# Reading binder edits against an arginine repressor

The binder covered a surface of an arginine repressor from a Planctomycetota bacterium that had two characters: largely nonpolar strands, and helices rich in arginine. The target sequence may represent only one domain of the protein.

Target: MSGRVRRQQVIAEILSRRPVASQEDLRACLHDRGIGVTQATLSRDLREIGALKTMRGYQLPSENGAGALGGTNGTPKPSPLSRALAGFVTSVEPAGNIIVLHTGPGHAQLVALEIDRAGMSGVVGCLAGDDTVFLAVTAIPRAREITREMRRMAELIDPSGAPR

Starting design, a 92-residue minibinder: SVRELAERIQRQIAKMSQQRQEKVLDFMFRQARLSGEHEEEIDRLEDRLDRLREEGKVGSEEFRRAFLRFMEIIARAQGIEILEMFLRFLSN

Modelled complex:
Amino acid sequence: MSGRVRRQQVIAEILSRRPVASQEDLRACLHDRGIGVTQATLSRDLREIGALKTMRGYQLPSENGAGALGGTNGTPKPSPLSRALAGFVTSVEPAGNIIVLHTGPGHAQLVALEIDRAGMSGVVGCLAGDDTVFLAVTAIPRAREITREMRRMAELIDPSGAPR
Amino acid sequence: SVRELAERIQRQIAKMSQQRQEKVLDFMFRQARLSGEHEEEIDRLEDRLDRLREEGKVGSEEFRRAFLRFMEIIARAQGIEILEMFLRFLSN
């Protein structure tokens, strides 16, 4: 078991007992257990295990919901992700496990923010430049699935929409 | 070569704010871990590169050596083309 995995398990155990007010407090908890980390490493760990920053501090999310909370069962309102993709994304292309999205100039940050907020299963990284977003996806078949879905959303896809 | 790509990528990162540097490196670490290879070495490199970044030393020789090793790990496990993609992305 790698030190990263063990560290993340310890973080999860700490957070399972109660929220922790700050990263500094969490670093102190880890230090008390013989684990030293930088703030950047801890921040990355928190994201990888799915911890949320709330008003009461960091905590692990409830496991009741599936990751996608965007839709309703009635007349669907467009999710923030769907609106960002339709409004700003001009192409979506896979490159192995990486998905490359192109936007108009200056829009990549908004698109990346909405992708992060959506919490898509299998997306482990999201990086934005000025007009380009990279997504790192755990597996190539999953990257292909996400590509198809994002192309649909970016083109305001109805049932008759053509793939690109 | 990997060495030339790593040096060019490092130079692009060195121009960025600390917050941007953190995001770029974080993405690269997440991508590197997908292979499942060299996990303990990647963890050590992450700790070292993060400390150097926080100290404002992205342009240093210490950072260059650790970053080169990190890029070698990615290139060997996932192909040199991913470094070319990183460089093109960062050069925009």

All structures here were modeled, and every verdict on binding is a prediction drawn from those models, not a measurement.

At the start, binder helices 2 and 5 lay against the strands, with binder F27 spanning target G125 to L127 and F134 to A136. Binder D26 and the acidic residues of helix 3 formed salt bridges with target arginines. Each variant was built on the incumbent, the best design so far, and compared with it. Edits always refer to the binder.

## 1. R30I/R88K

The R30I/R88K variant was a better predicted binder than the starting design. In helix 2, R30 had hydrogen-bonded to the backbone of target V124 while sitting near the like charge of target R47. Isoleucine instead nestled against target V124 and G125, a plausible fit for a nonpolar side chain. Position 88 in helix 5 made no lasting contact before or after, although the pairing prevented crediting either edit alone. Both entered the incumbent.

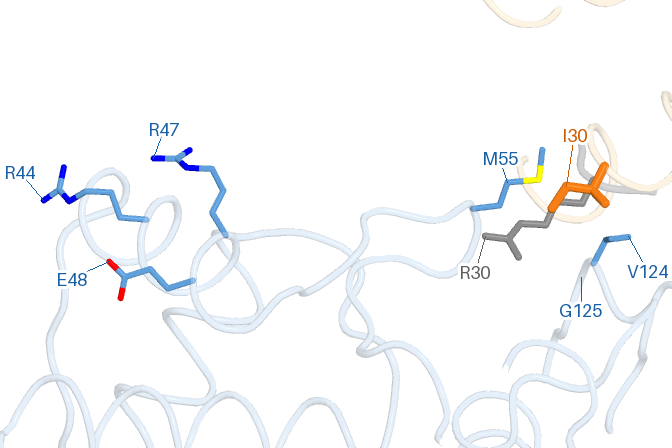
R30I near target R47, V124 and G125, with the old side chain gray, the new one orange and target residues blue. The close-ups each come from a single predicted structure, whose polar contacts are dashed; only those that persist from model to model count as bonds in the text.

## 2. I30S/F89T

With I30S/F89T, predicted binding was far worse. F89 in helix 5 had covered target L127, A128, G129, T132 and F134. Both replacements were smaller and more polar, probably sacrificing buried surface, but the variant could not be placed reliably enough to read its contacts.

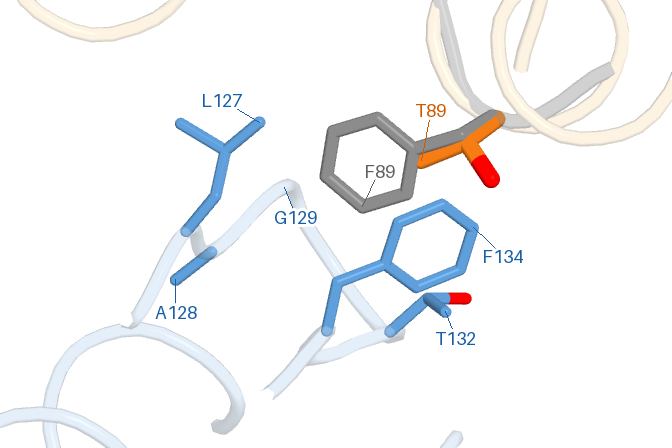
F89T laid onto the earlier pose, near target L127, A128, T132 and F134.

## 3. R20W/M85E

R20W/M85E was predicted to bind far worse. In helix 2, W20 rested on target L127 but gave up the arginine's hydrogen bond to the target A128 backbone. In helix 5, M85 had reached target A95, I98 and F134, whereas glutamate kept only A95, and the pose shifted. A charge on this nonpolar patch was probably costly.

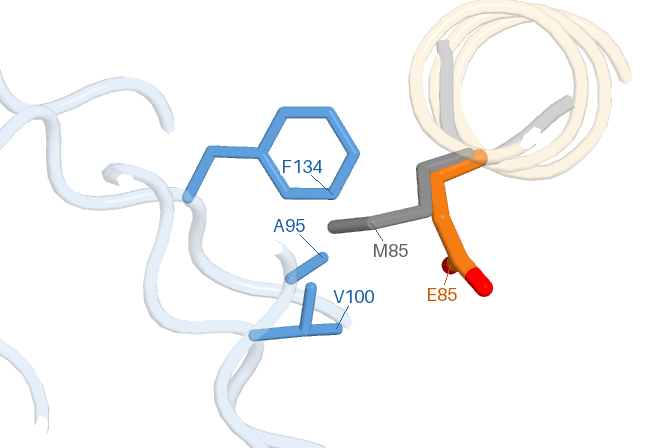
M85E near target A95, V100 and F134, with the old binder laid onto the new pose.

## 4. F86L/F89Y

The helix 5 pair F86L/F89Y gave a much poorer predicted binder. L86 met target F134 more fully than F86 had, and binder F27 gained target I98. Y89, however, kept target T132 and F134 while losing L127, A128 and G129. Its added hydroxyl may have kept the ring from seating as before.

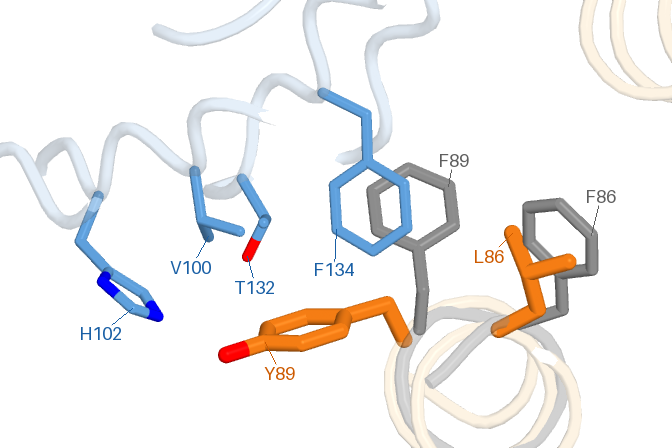
F86L/F89Y near target T132 and F134, with the old binder laid onto the new pose.

## 5. I30V/F89G

Predicted binding was far worse for I30V/F89G. Valine retained target V124 but not G125, and glycine, having no side chain, only grazed target T132 and F134. Binder L34 traded target V124 for N97, and binder F27 picked up target I98. These adjustments apparently could not replace the lost surface.

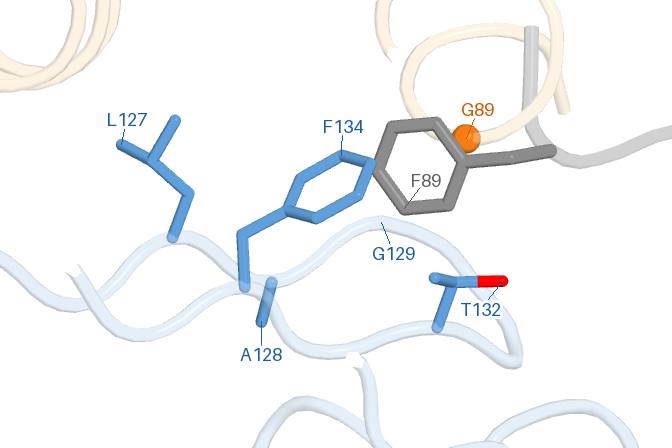
F89G beside target L127, A128, G129, T132 and F134.

## 6. R20Y/F86S

R20Y/F86S was a poorer predicted binder. Tyrosine preserved the hydrogen bond to the target A128 backbone and added contact with target L127. Serine lost the light touch that F86 had made on target F134, and neighboring binder M85 let go of target I98. F86 may have helped position that methionine.

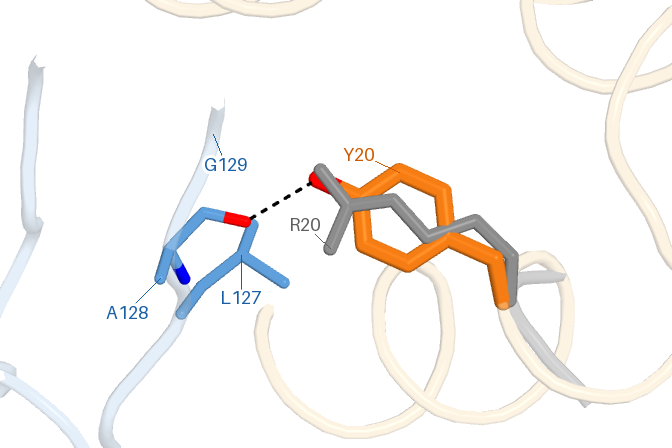
R20Y near target L127, A128 and G129, with the old binder laid onto the new pose.

## 7. R20L/I82V

The R20L/I82V variant was predicted to bind much worse. Leucine's side chain could not hydrogen-bond to target A128 and found no stable contact. In helix 5, shortening I82 to valine left it just brushing target I98. Either loss could have contributed.

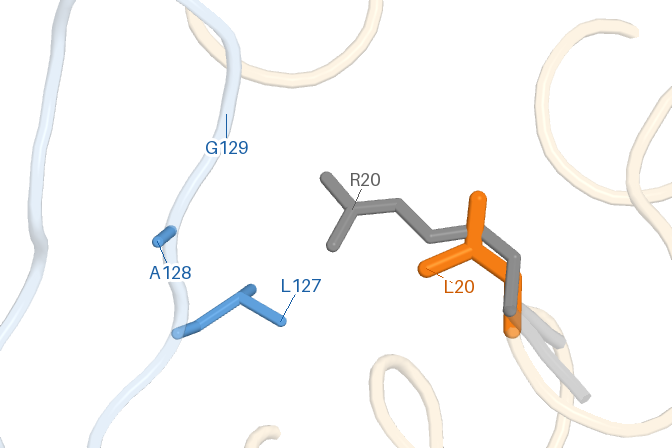
R20L near target L127, A128 and G129.

## 8. R20W/K23F

R20W/K23F proved a far poorer predicted binder. Two bulky aromatics on helix 2 replaced the arginine bonded to target A128 and a lysine that had skimmed target L127. Crowding was possible, but no trustworthy pose emerged to confirm it.

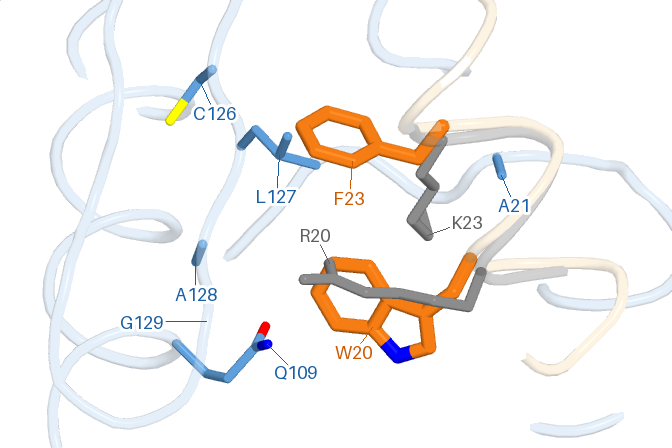
R20W/K23F laid onto the earlier pose, near target Q109, L127 and A128.

## 9. I30V/M85Y

For I30V/M85Y, the prediction was far worse binding. V30 again lost target G125, while Y85 kept target A95 and F134 but missed I98. A rigid ring may have followed this patch less closely than flexible methionine did.

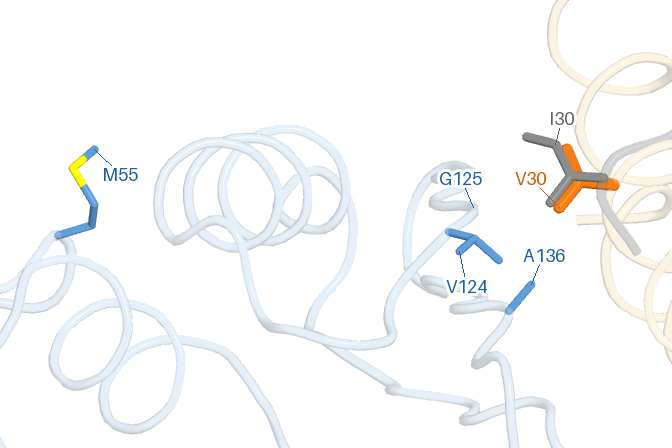
I30V near target V124, G125 and A136.

## 10. R20W/I30L

R20W/I30L was predicted to bind far worse. Tryptophan made only glancing contact with target Q109 and A128, without the backbone hydrogen bond. Leucine, though the same size as isoleucine, reached target V124 but not G125. Size and hydrophobicity alone did not preserve the contacts.

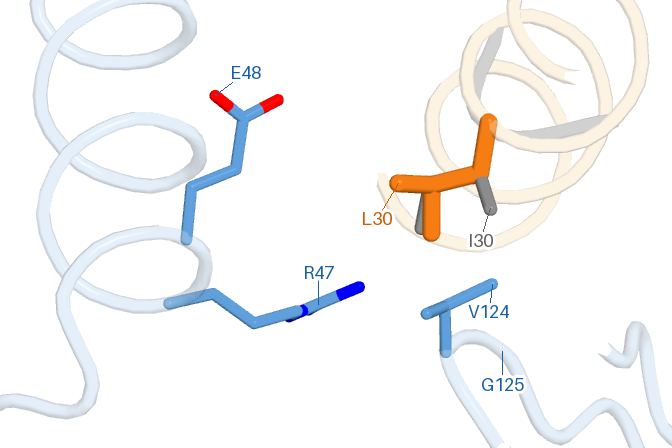
I30L near target R47, V124 and G125, with the old binder laid onto the new pose.

## 11. I30K/L34M

I30K/L34M yielded a poorer predicted binder. Lysine lay only loosely against target V124 and G125, while M34 in helix 2 kept leucine's partners, target V124 and T138. Looser packing around V124 may have mattered, but neither edit was isolated.

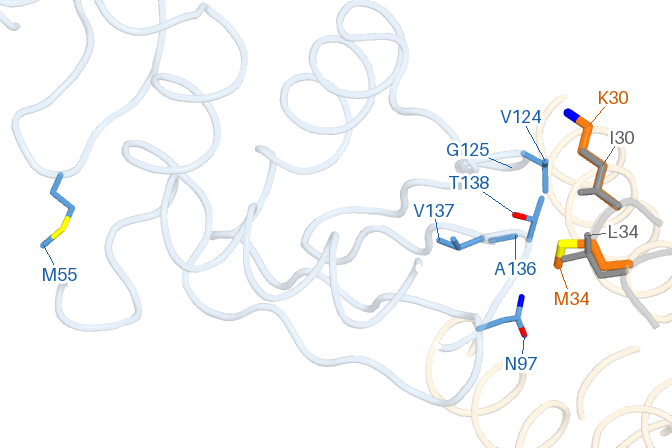
I30K/L34M near target V124, G125 and T138.

## 12. Q31N/L34P

With Q31N/L34P, the design was predicted to bind far worse. Q31 had hydrogen-bonded to target N97 and leaned on target I98. Asparagine has a shorter reach, and proline, lacking a backbone NH, may have distorted helix 2. The pose was too uncertain to test either idea.

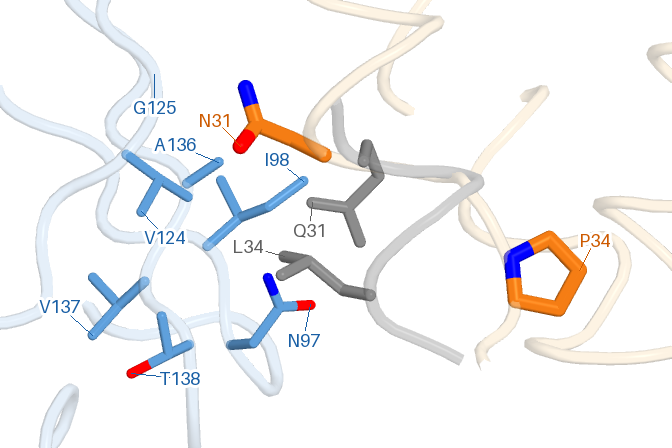
Q31N/L34P laid onto the earlier pose, near target N97, I98, V124 and T138.

## 13. F27K/F89Y

F27K/F89Y was a much poorer predicted binder. Both phenylalanines had lain across the strands, sharing target L127 and F134. Putting a charge at the center of this nonpolar surface was probably unfavorable, although tyrosine may also have contributed and the model gave no dependable pose.

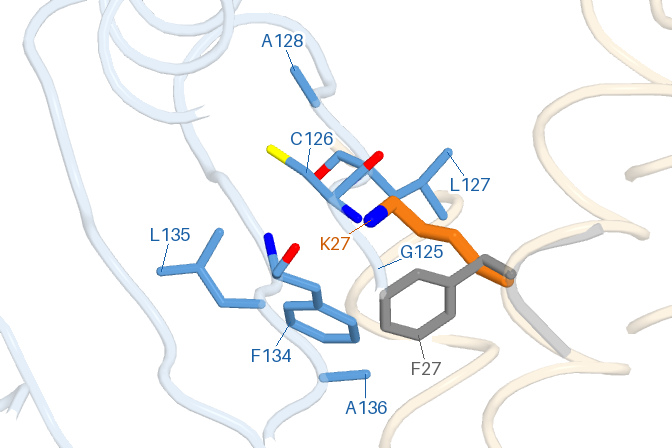
F27K laid onto the earlier pose, near target G125, C126, L127, F134 and A136.

## 14. I30E/M85E

Predicted binding became far worse with I30E/M85E. E30 might have paired with target R47, but only brushed it, along with target S43 and V124. E85 again retained just target A95. The pose shifted, giving binder D43 a salt bridge to target R44 and binder E46 a contact with target A40. These gains apparently did not offset the lost nonpolar packing.

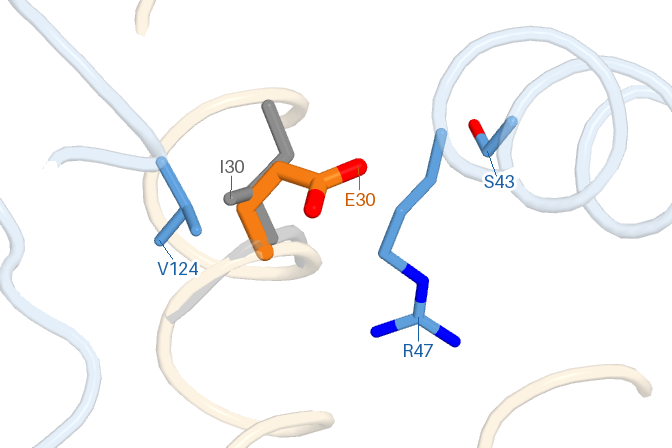
I30E near target S43, R47 and V124, with the old binder laid onto the new pose.

## 15. I30K/F89I

I30K/F89I was predicted to bind better. K30 rested against target V124, despite lying close to positively charged target R47. I89 kept target L127, A128, T132 and F134, giving up G129, and binder F27 lost target L135. Meanwhile, the binder's terminal N92 gained contact with target D130 and a hydrogen bond to its backbone. The smaller, still nonpolar isoleucine may have let the binder's tail approach that loop. Both edits were carried into the new incumbent.

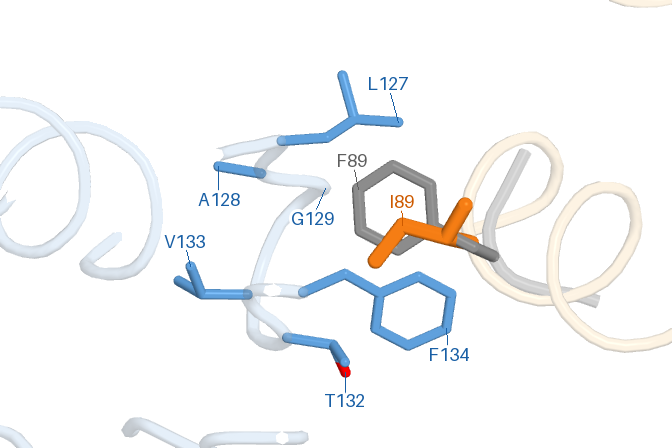
F89I near target L127, A128, T132 and F134, with the old binder laid onto the new pose.

## 16. R33E/D43E

R33E/D43E left predicted binding about the same. In helix 2, R33 had touched target R4 despite their like charges. In helix 3, D43 had formed a salt bridge with that arginine and a hydrogen bond with target S2. Neither glutamate held a contact, and binder D26 lost its bridges to target R44 and R47, while binder F27 regained target L135. Relieved repulsion may have balanced the losses, but the contacts did not settle this. The incumbent stayed.

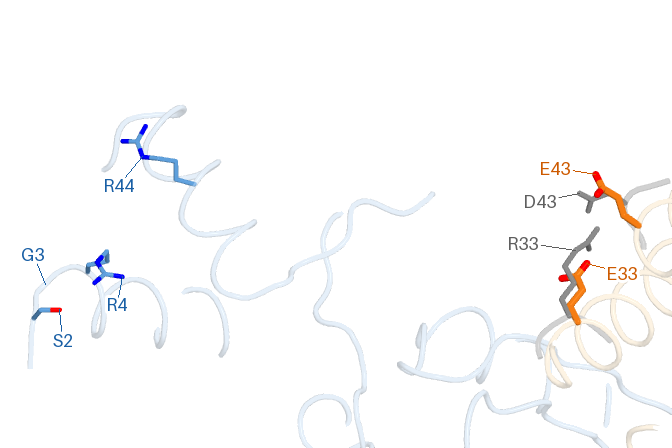
R33E/D43E near target S2, R4 and R44.

## The final design and what the predictions favor

The best design was variant 15, carrying R30K/R88K/F89I relative to the start. It was a far better predicted binder than the starting design, with a confidently modeled interface.

Final design: SVRELAERIQRQIAKMSQQRQEKVLDFMFKQARLSGEHEEEIDRLEDRLDRLREEGKVGSEEFRRAFLRFMEIIARAQGIEILEMFLKILSN

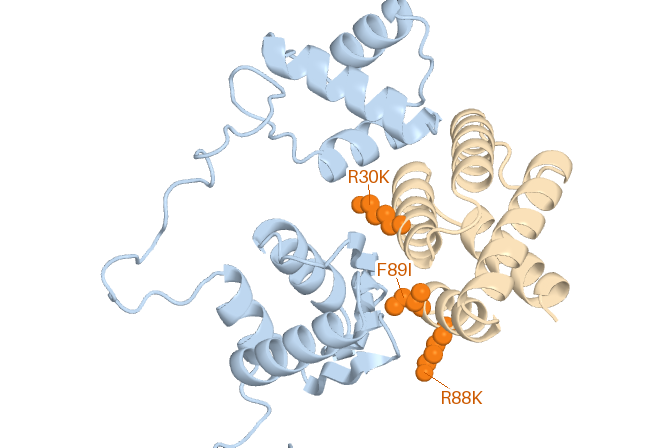
The final complex, with the target pale blue, the binder pale orange and side chains that differ from the start as orange spheres.

Every variant combined two edits, so preferences at single positions remain inferences. The predictions favor nonpolar coverage of the target's strands: binder F27 over target G125 to L127, F134 and A136; flexible M85 against target A95, I98 and F134; and isoleucine or phenylalanine at binder position 89, reaching target L127 and A128. Binder L34 extended this coverage to target V124 and T138. Binder position 30 accepted isoleucine or lysine against target V124, depending on the accompanying edits.

Around this core, the predictions favor hydrogen-bonding side chains: binder R20 to the target A128 backbone, Q31 to target N97, and N92 to target D130 through T132. Acidic binder residues D26, D43 and E46 complemented the target's arginines, although some of those salt bridges were lost with little predicted change.

The binder edits to avoid, on these predictions, are a charge at 27 or 85, tyrosine at 85 or 89, glycine or threonine at 89, proline at 34, and replacements at 20 that give up the backbone hydrogen bond.